The target was Protein yippee-like, from lamiids.

Target sequence: MDELVKHRSYSCYKCRRHVSFHDDIISTNFQSKKGKAFLFAHVRNVVVGTNEEKRLTTGLHTIADIYCVDCNEVLGWKYEKAVEPSQKYKEGKFVLELCKIVKDNW

Starting nanobody binder, numbered sequentially along the chain: QVQLVESGGGSVQAGGSLRLSCVASGDLSGVFIYGWFRQAPGKEREGVAALLVSRNIPYYADSVKGRFTVSLDNAKNTVYLQMNSLKPEDTALYYCAAITFTSESEDPEGEKYYWGQGTQVTVSA

Co-folded model of the target and the binder:
């Protein structure tokens, strides 16, 4: 029904599997050591890896890497838990690293 | 670029209430979280409460849930912390924070914190 309203999307840079929509971006201002990253409310066609507890500069978090379902490339991470109140908005949300995704259907 | 000034601290007996205020000024267009933090003598600063500005959603540390309420008056650019049922353990210097994103930060999440000078809260038994 909504194919003509198809949104701008992102795909795995290696195998082009669809992983997210532009409209699901919460923030474009995330960064990692690999460069810019986007925080998404939803992603698709990824496998969530093992939870790890990590102390970031913003406090204790539980995160898991996320992998492309087709080619198993690491694309970013999921926030499972954030202890600090100022960071809880990230819980259940996904980071995709820009160097790991390409624009698709733009 | 963001300035924060806290007020409303003071001394109160256990079981009492206080309301802290934090007036924000400067370029507030990038602020997406206002937070309250506290630091007791000899302890590390800890987060107490936070407000996601765009959705008006509050978040709390477990130690204060049900007793503290964070809110924002957009017309006055003032963040409040209503503290009820105060305990001696709540004694601390309370800081207001504003959190923005910046592309120039080497922080992994790209967040930048602006801090107030703090207001003292003392709760006697």
């Amino acid at each position: 029904m909504d194919e003509l309203v198809k949104h701008r999307s992102y795909s795995c840079y290696k195998c082009r599997r669809h992983v997210s929509f532009h409209d699901d971006i919460i923030s474009t201002n995330f960064q990692s050591k690999k460069g810019k990253a986007f925080l998404f409310a939803h992603v698709r066609n990824v496998v969530v890896g093992t939870n790890e507890e990590k102390r970031l500069t913003t406090g204790l978090h539980t995160i898991a890497d996320i992998y492309c379902v087709d080619c198993n490339e690491v694309l970013g991470w999921k926030y499972e838990k954030a202890v600090e109140p100022s960071q809880k908005y990230k819980e259940g949300k996904f980071v995709l690293e820009l160097c790991k995704i390409v624009k698709d259907n733009w | 670029q963001v300035q924060l000034v806290e007020s409303g601290g003071g001394s109160v007996q256990a079981g009492g209430s206080l309301r802290l205020s934090c007036v924000a000024s400067g370029d507030l267009s990038g602020v997406f979280i206002y937070g309250w933090f506290r630091q007791a003598p000899g302890k590390e600063r800890e987060g107490v409460a936070a407000l996601l500005v765009s959705r008006n959603i509050p978040y709390y540390a477990d130690s204060v849930k049900g007793r503290f309420t964070v809110s924002l008056d957009n017309a006055k650019n003032t963040v409040y912390l209503q503290m009820n049922s105060l305990k001696p353990e709540d004694t601390a210097l309370y800081y207001c924070a504003a959190i923005t994103f910046t592309s120039e930060s080497e922080d992994p999440e790209g967040e930048k914190y602006y801090w107030g000078q703090g207001t003292q809260v003392t709760v006697s038994a």

All structures and binding changes described here were computed, not observed experimentally.

## Variant 1

Glu109Ser replaced a CDR3 glutamate that lay against target Phe30, hydrogen-bonded to Thr58 and Tyr79, and formed a salt bridge with Lys90. Incorporating it was predicted to reduce affinity, so the starting design remained the parent sequence, the best so far. No reliable pose emerged, but serine presumably lacked the reach and charge for these interactions.

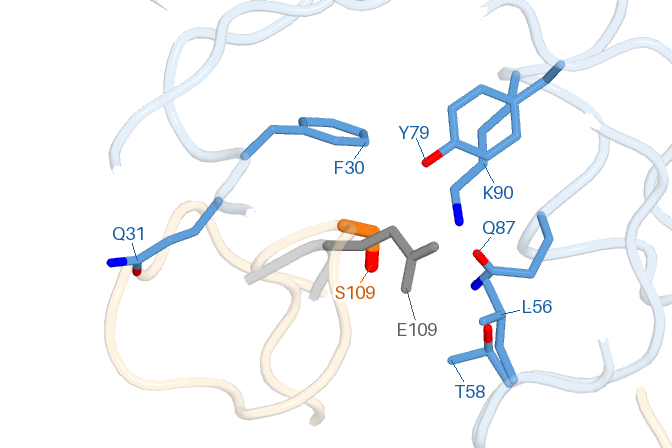
Glu109Ser, with the old side chain gray, the new one orange, and target residues including Phe30, Thr58, Tyr79 and Lys90 blue. Only one of the repeated predictions is pictured each time, with dashes for its possible hydrogen bonds; a bond that most other predictions lack is treated as absent in the text.

## Variant 2

Tyr59Trp+Gly110Gln altered a CDR2 tyrosine resting on target Pro85, Lys88 and Tyr89, and a CDR3 glycine grazing target Asn29. Of the two, the parent sequence was by far the better predicted binder. The variant could not be placed confidently, and either larger residue may have crowded the interface.

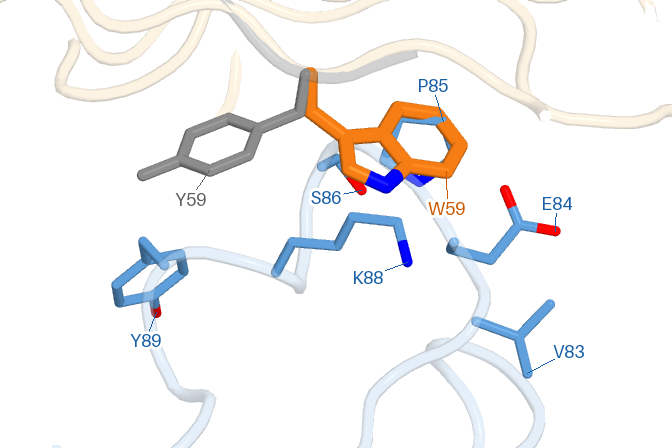
Tyr59Trp overlaid on the parent pose, near target Pro85, Lys88 and Tyr89.

## Variant 3

Tyr113Phe removed the hydroxyl from a CDR3 residue that contacted target Thr58 and hydrogen-bonded to Ser86 and Gln87. In the model, the variant appeared to bind about as tightly, and it was not adopted. Phenylalanine kept the Thr58 contact but neither hydrogen bond, suggesting that those bonds contributed little net stability.

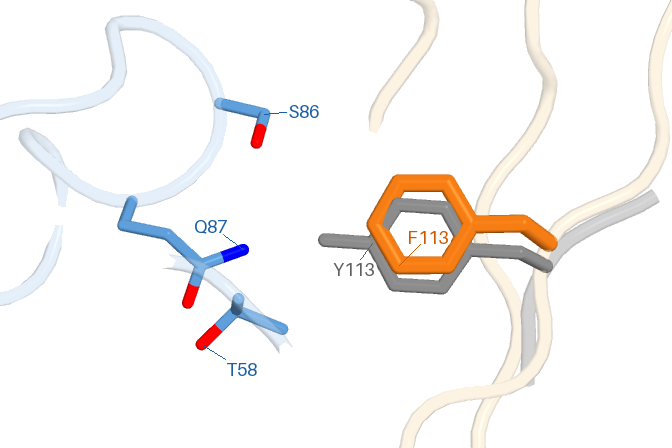
Tyr113Phe beside target Thr58, Ser86 and Gln87.

## Variant 4

Phe101Leu+Glu111Ile changed two CDR3 residues: the phenylalanine lay against target Ser27, Asn29 and Phe30, and the glutamate hydrogen-bonded to target Gln87 and Tyr89. Predicted affinity stayed about where it was, and the parent sequence was kept. Leucine retained only Asn29, isoleucine instead met target Thr58, and binder Tyr113 lost its bond to target Ser86. New nonpolar packing may have offset the losses.

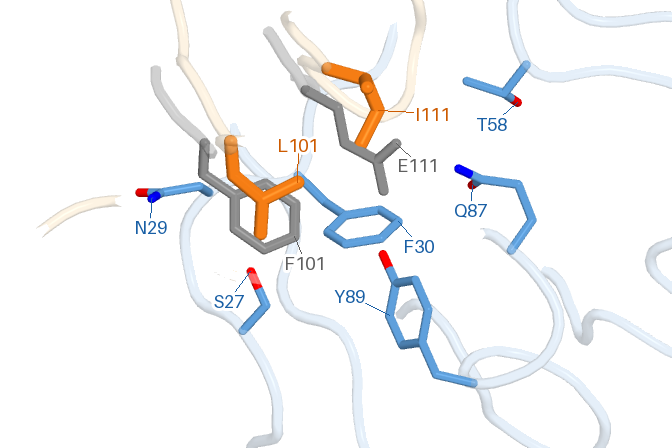
Phe101Leu+Glu111Ile with target Ser27, Asn29, Phe30, Thr58, Gln87 and Tyr89.

## Variant 5

Leu52Phe+Tyr59Asn altered CDR2, where the leucine brushed target Tyr89 and the tyrosine covered target Pro85, Lys88 and Tyr89. Set against the parent sequence, computed affinity came out far behind. No dependable pose was obtained. Loss of the tyrosine ring, added bulk at position 52, or both could have been responsible.

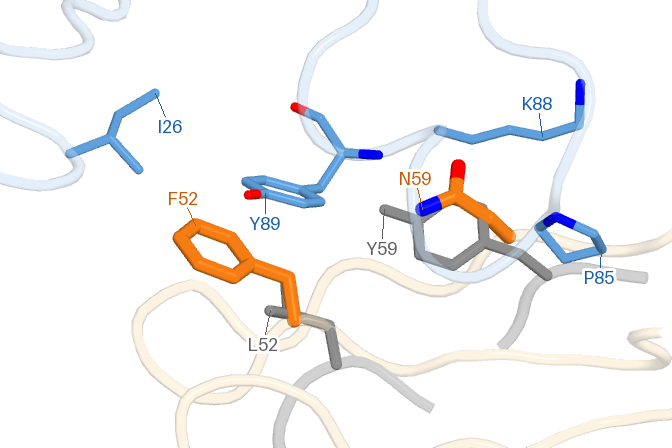
Leu52Phe+Tyr59Asn near target Ile26, Pro85, Lys88 and Tyr89.

## Variant 6

Asp107Thr replaced a CDR3 aspartate hydrogen-bonded to target Thr57. Its predicted effect on binding was favorable, and the variant became the parent sequence. Threonine only grazed Thr57, binder Phe101 lost contact with target Phe30, and binder Glu109 lost its bond to target Tyr79. These losses did not explain the gain, although removing a charge may have lowered the cost of shedding water on binding.

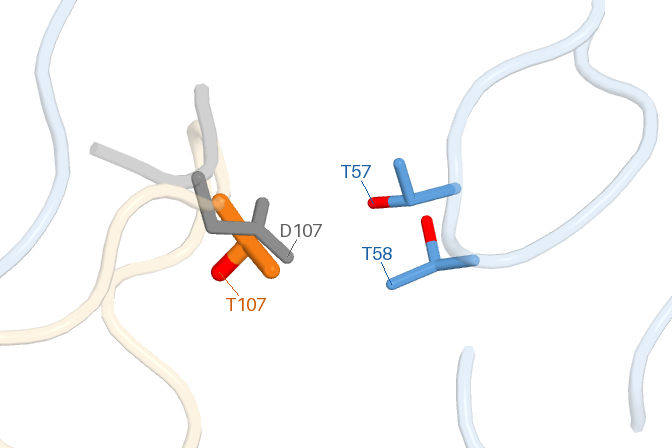
Asp107Thr beside target Thr57 and Thr58.

## Variant 7

Phe101His exchanged the CDR3 ring that now rested on target Ser27 and Asn29. Incorporating it was predicted to leave affinity essentially unaltered, and it was not retained. Histidine kept the Asn29 contact and hydrogen-bonded to Ser27, suggesting that this polar patch accepted either ring.

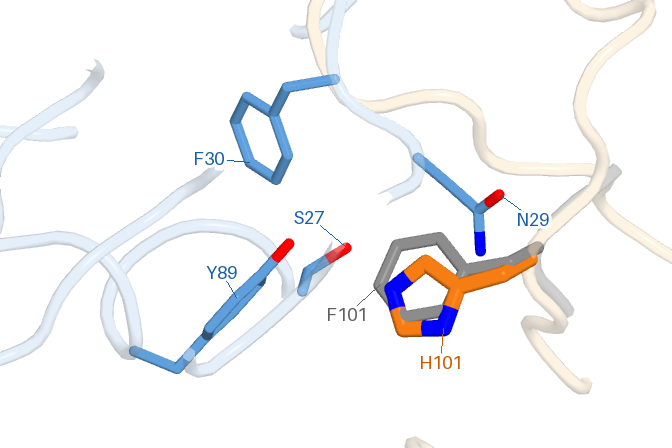
Phe101His with target Ser27, Asn29, Phe30 and Tyr89.

## Variant 8

Arg55Gly+Thr102Ser changed residues in CDR2 and CDR3, respectively, neither in sustained contact with the target. Of the parent sequence and the variant, the better predicted binder was the variant, and both mutations were carried forward. Neither new residue engaged the target steadily, so contacts offered no explanation. Altered loop flexibility was possible, but neither mutation could be credited alone.

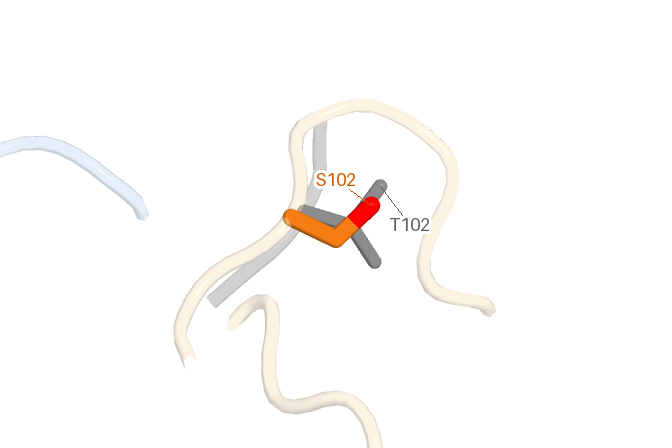
Thr102Ser, with no target residue near enough to be drawn.

## Variant 9

Tyr59Trp+Pro108Leu replaced the CDR2 tyrosine lying on target Pro85, Lys88 and Tyr89, and a CDR3 proline whose backbone hydrogen-bonded to that of target Gln31. The modelled variant appeared to bind far less tightly and was discarded. Its pose was uncertain. Tryptophan had now featured in two large losses, consistent with a poor fit, although removing proline's rigidity could also have unsettled CDR3.

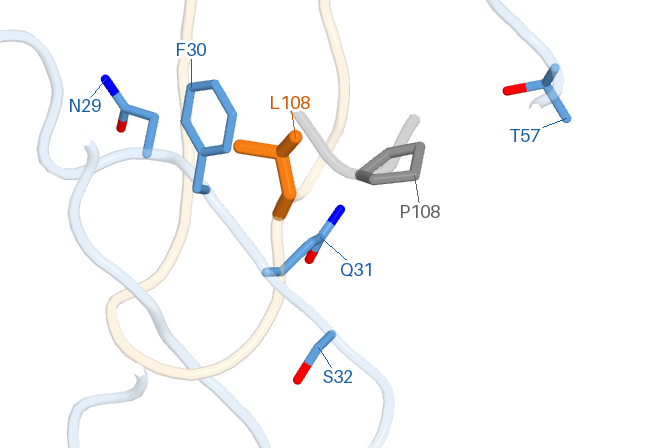
Pro108Leu overlaid on the parent pose, near target Phe30, Gln31 and Thr57.

## Variant 10

Phe32Asn+Tyr113Asp removed a CDR1 ring touching target Tyr89 and the CDR3 tyrosine bonded to target Ser86 and Gln87. Predicted affinity fell sharply, and the parent sequence stood. Neither new residue held a contact, and the pose shifted: binder Phe101 reached target Tyr89, while binder Thr107, Pro108 and Glu109 lost interactions with target Thr58, Gln31 and Phe30, respectively. One or both rings probably helped to seat the binder.

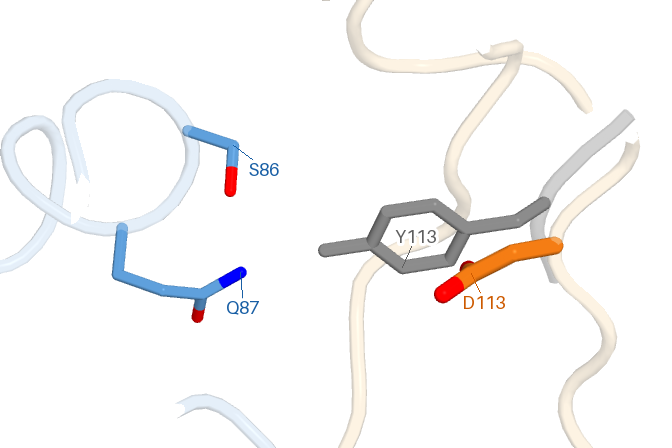
Tyr113Asp with target Ser86 and Gln87.

## Variant 11

Phe32His+Thr100Val changed the CDR1 ring on target Tyr89 and a CDR3 threonine with no stable target contact. The variant's computed affinity came out ahead, making it the parent sequence. Histidine still lay against Tyr89, valine made no lasting contact, and binder Thr107 and Glu109 lost packing against target Thr58. The contacts did not account for the gain, which could have come from either mutation.

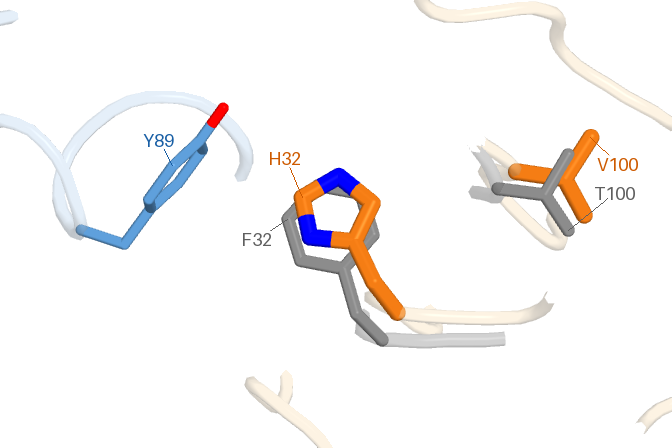
Phe32His+Thr100Val with target Tyr89.

## Variant 12

Leu52Phe+Gly110Tyr enlarged the CDR2 leucine, now seated against target Tyr89, and the CDR3 glycine skimming target Asn29 and Gln31. The predicted effect was strongly unfavorable, and neither mutation was kept. No trustworthy pose resulted. Crowding was plausible, since enlarging either position had accompanied a large loss before, but neither was tested alone.

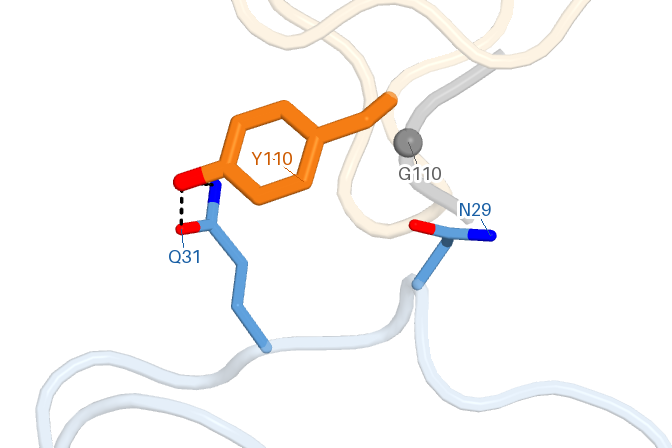
Gly110Tyr beside target Asn29 and Gln31.

## Variant 13

Glu111Asp shortened the CDR3 side chain hydrogen-bonded to target Gln87 and Tyr89. Incorporating it was predicted to reduce affinity greatly, and it was rejected. Aspartate kept only the Gln87 bond, the pose moved, and binder Ser105, Thr107 and Pro108 all lost backbone hydrogen bonds to target Gln31. Because isoleucine had been tolerated here in variant 4, the missing Tyr89 bond seemed an insufficient cause. The shorter carboxylate may instead have pulled the loop out of position.

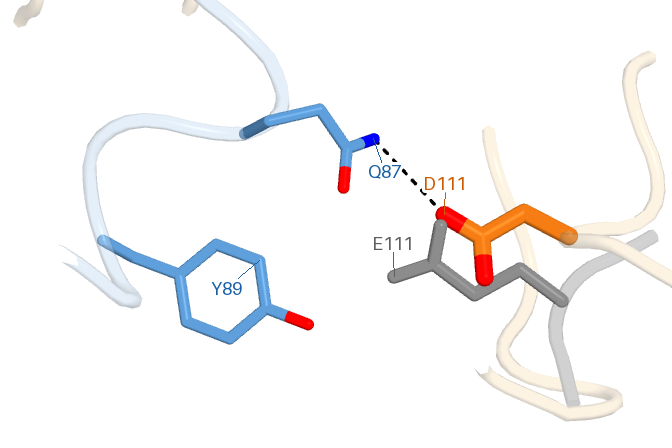
Glu111Asp with target Gln87 and Tyr89.

## Variant 14

His32Tyr enlarged the CDR1 ring that rested on target Tyr89. Of the two, the parent sequence was the better predicted binder and was retained. Tyrosine kept the contact and added a hydrogen bond to Tyr89, and binder Thr107 and Glu109 regained packing against target Thr58. However, Thr107 lost its backbone bond to target Gln31, which may have outweighed those additions.

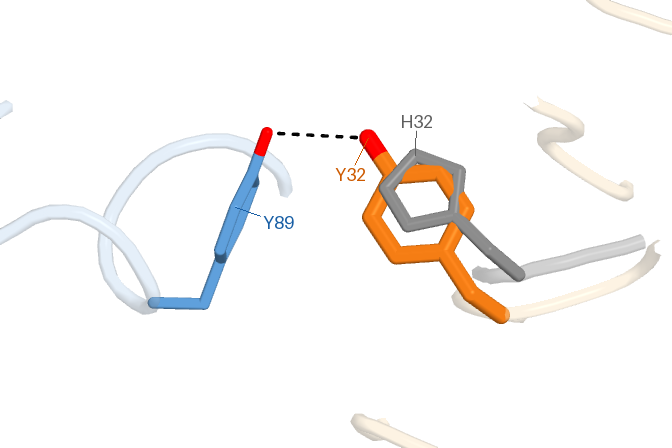
His32Tyr beside target Tyr89.

## Variant 15

Ile99Val+Glu109Pro altered two CDR3 residues. The isoleucine lightly touched target Ser86, while the glutamate contacted target Phe30, hydrogen-bonded to Thr58 and paired with Lys90. Predicted affinity came out far behind that of the parent sequence. Valine had no persistent contact, proline kept only Phe30, and all three backbone bonds to target Gln31 disappeared, although binder Phe37 and Tyr113 gained packing against target Glu84 and Ser86, respectively. Besides removing the salt bridge, proline may have distorted the loop.

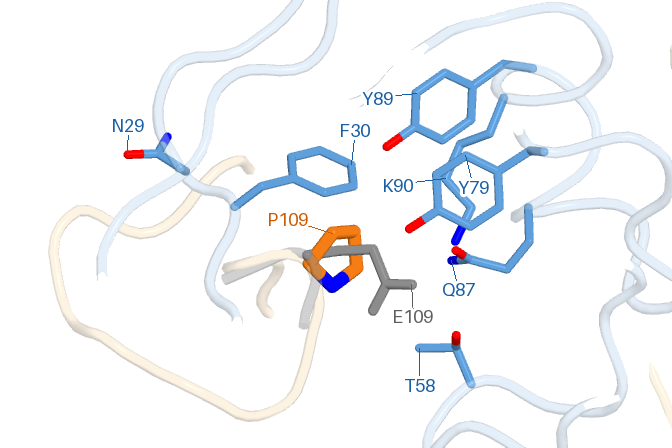
Glu109Pro among target residues including Phe30, Thr58, Tyr79 and Lys90.

## Variant 16

Ile33Gly+Ser105Ala replaced a CDR1 isoleucine nestled against target Ser86 and Tyr89, and a CDR3 serine with a backbone hydrogen bond to target Gln31. The computed effect on binding was strongly unfavorable, leaving the parent sequence unchanged. Glycine made no steady contact, and alanine merely brushed Gln31. Binder Phe101 lost target Ser27, and binder Thr107 traded its Gln31 bond for contact with target Thr58. Lost nonpolar packing and a loosened CDR3 could each have contributed.

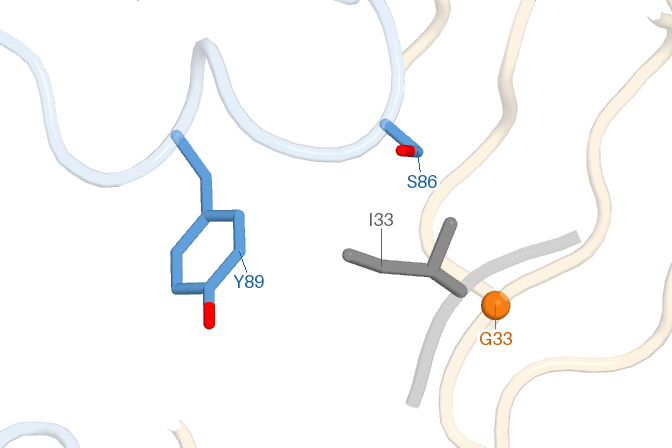
Ile33Gly with target Ser86 and Tyr89.

## Final design and target preferences

The best design was variant 11, carrying Phe32His+Arg55Gly+Thr100Val+Thr102Ser+Asp107Thr. It had a confidently modelled interface and was predicted to bind far better than the starting design.

Final sequence: QVQLVESGGGSVQAGGSLRLSCVASGDLSGVHIYGWFRQAPGKEREGVAALLVSGNIPYYADSVKGRFTVSLDNAKNTVYLQMNSLKPEDTALYYCAAIVFSSESETPEGEKYYWGQGTQVTVSA

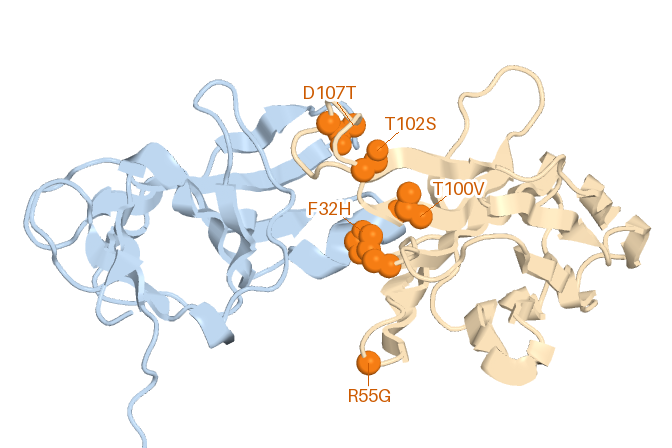
The final complex, with the target pale blue, the binder pale orange, and side chains that differ from the start as orange spheres.

The predictions favored a binder that covered target Pro85, Ser86, Lys88 and Tyr89 with rings and nonpolar side chains, supplied by binder His32, Ile33, Ala50, Leu52 and Tyr59, while framework Gly47 made a backbone bond to target Glu84. In CDR3, they favored a long acidic side chain at position 109 to reach target Thr58 and Lys90, and a loop shape that let binder Ser105, Thr107 and Pro108 form backbone bonds with target Gln31. Neutral threonine was preferred to aspartate at binder position 107, glutamate to aspartate at 111, and histidine to tyrosine at 32. Binder positions 101 and 113 were more permissive, accepting histidine and phenylalanine, respectively.

The predictions argued against shortening binder Glu109 to serine or Glu111 to aspartate. On the evidence of paired mutations only, they also disfavored enlarging binder Leu52 or Gly110, replacing Tyr59 or Pro108, placing proline at 109, and stripping the bulk from positions 32, 33 or 113. Extra hydrogen bonds did not by themselves raise predicted affinity; the gains came from mutations that left the main packing and the salt bridge in place.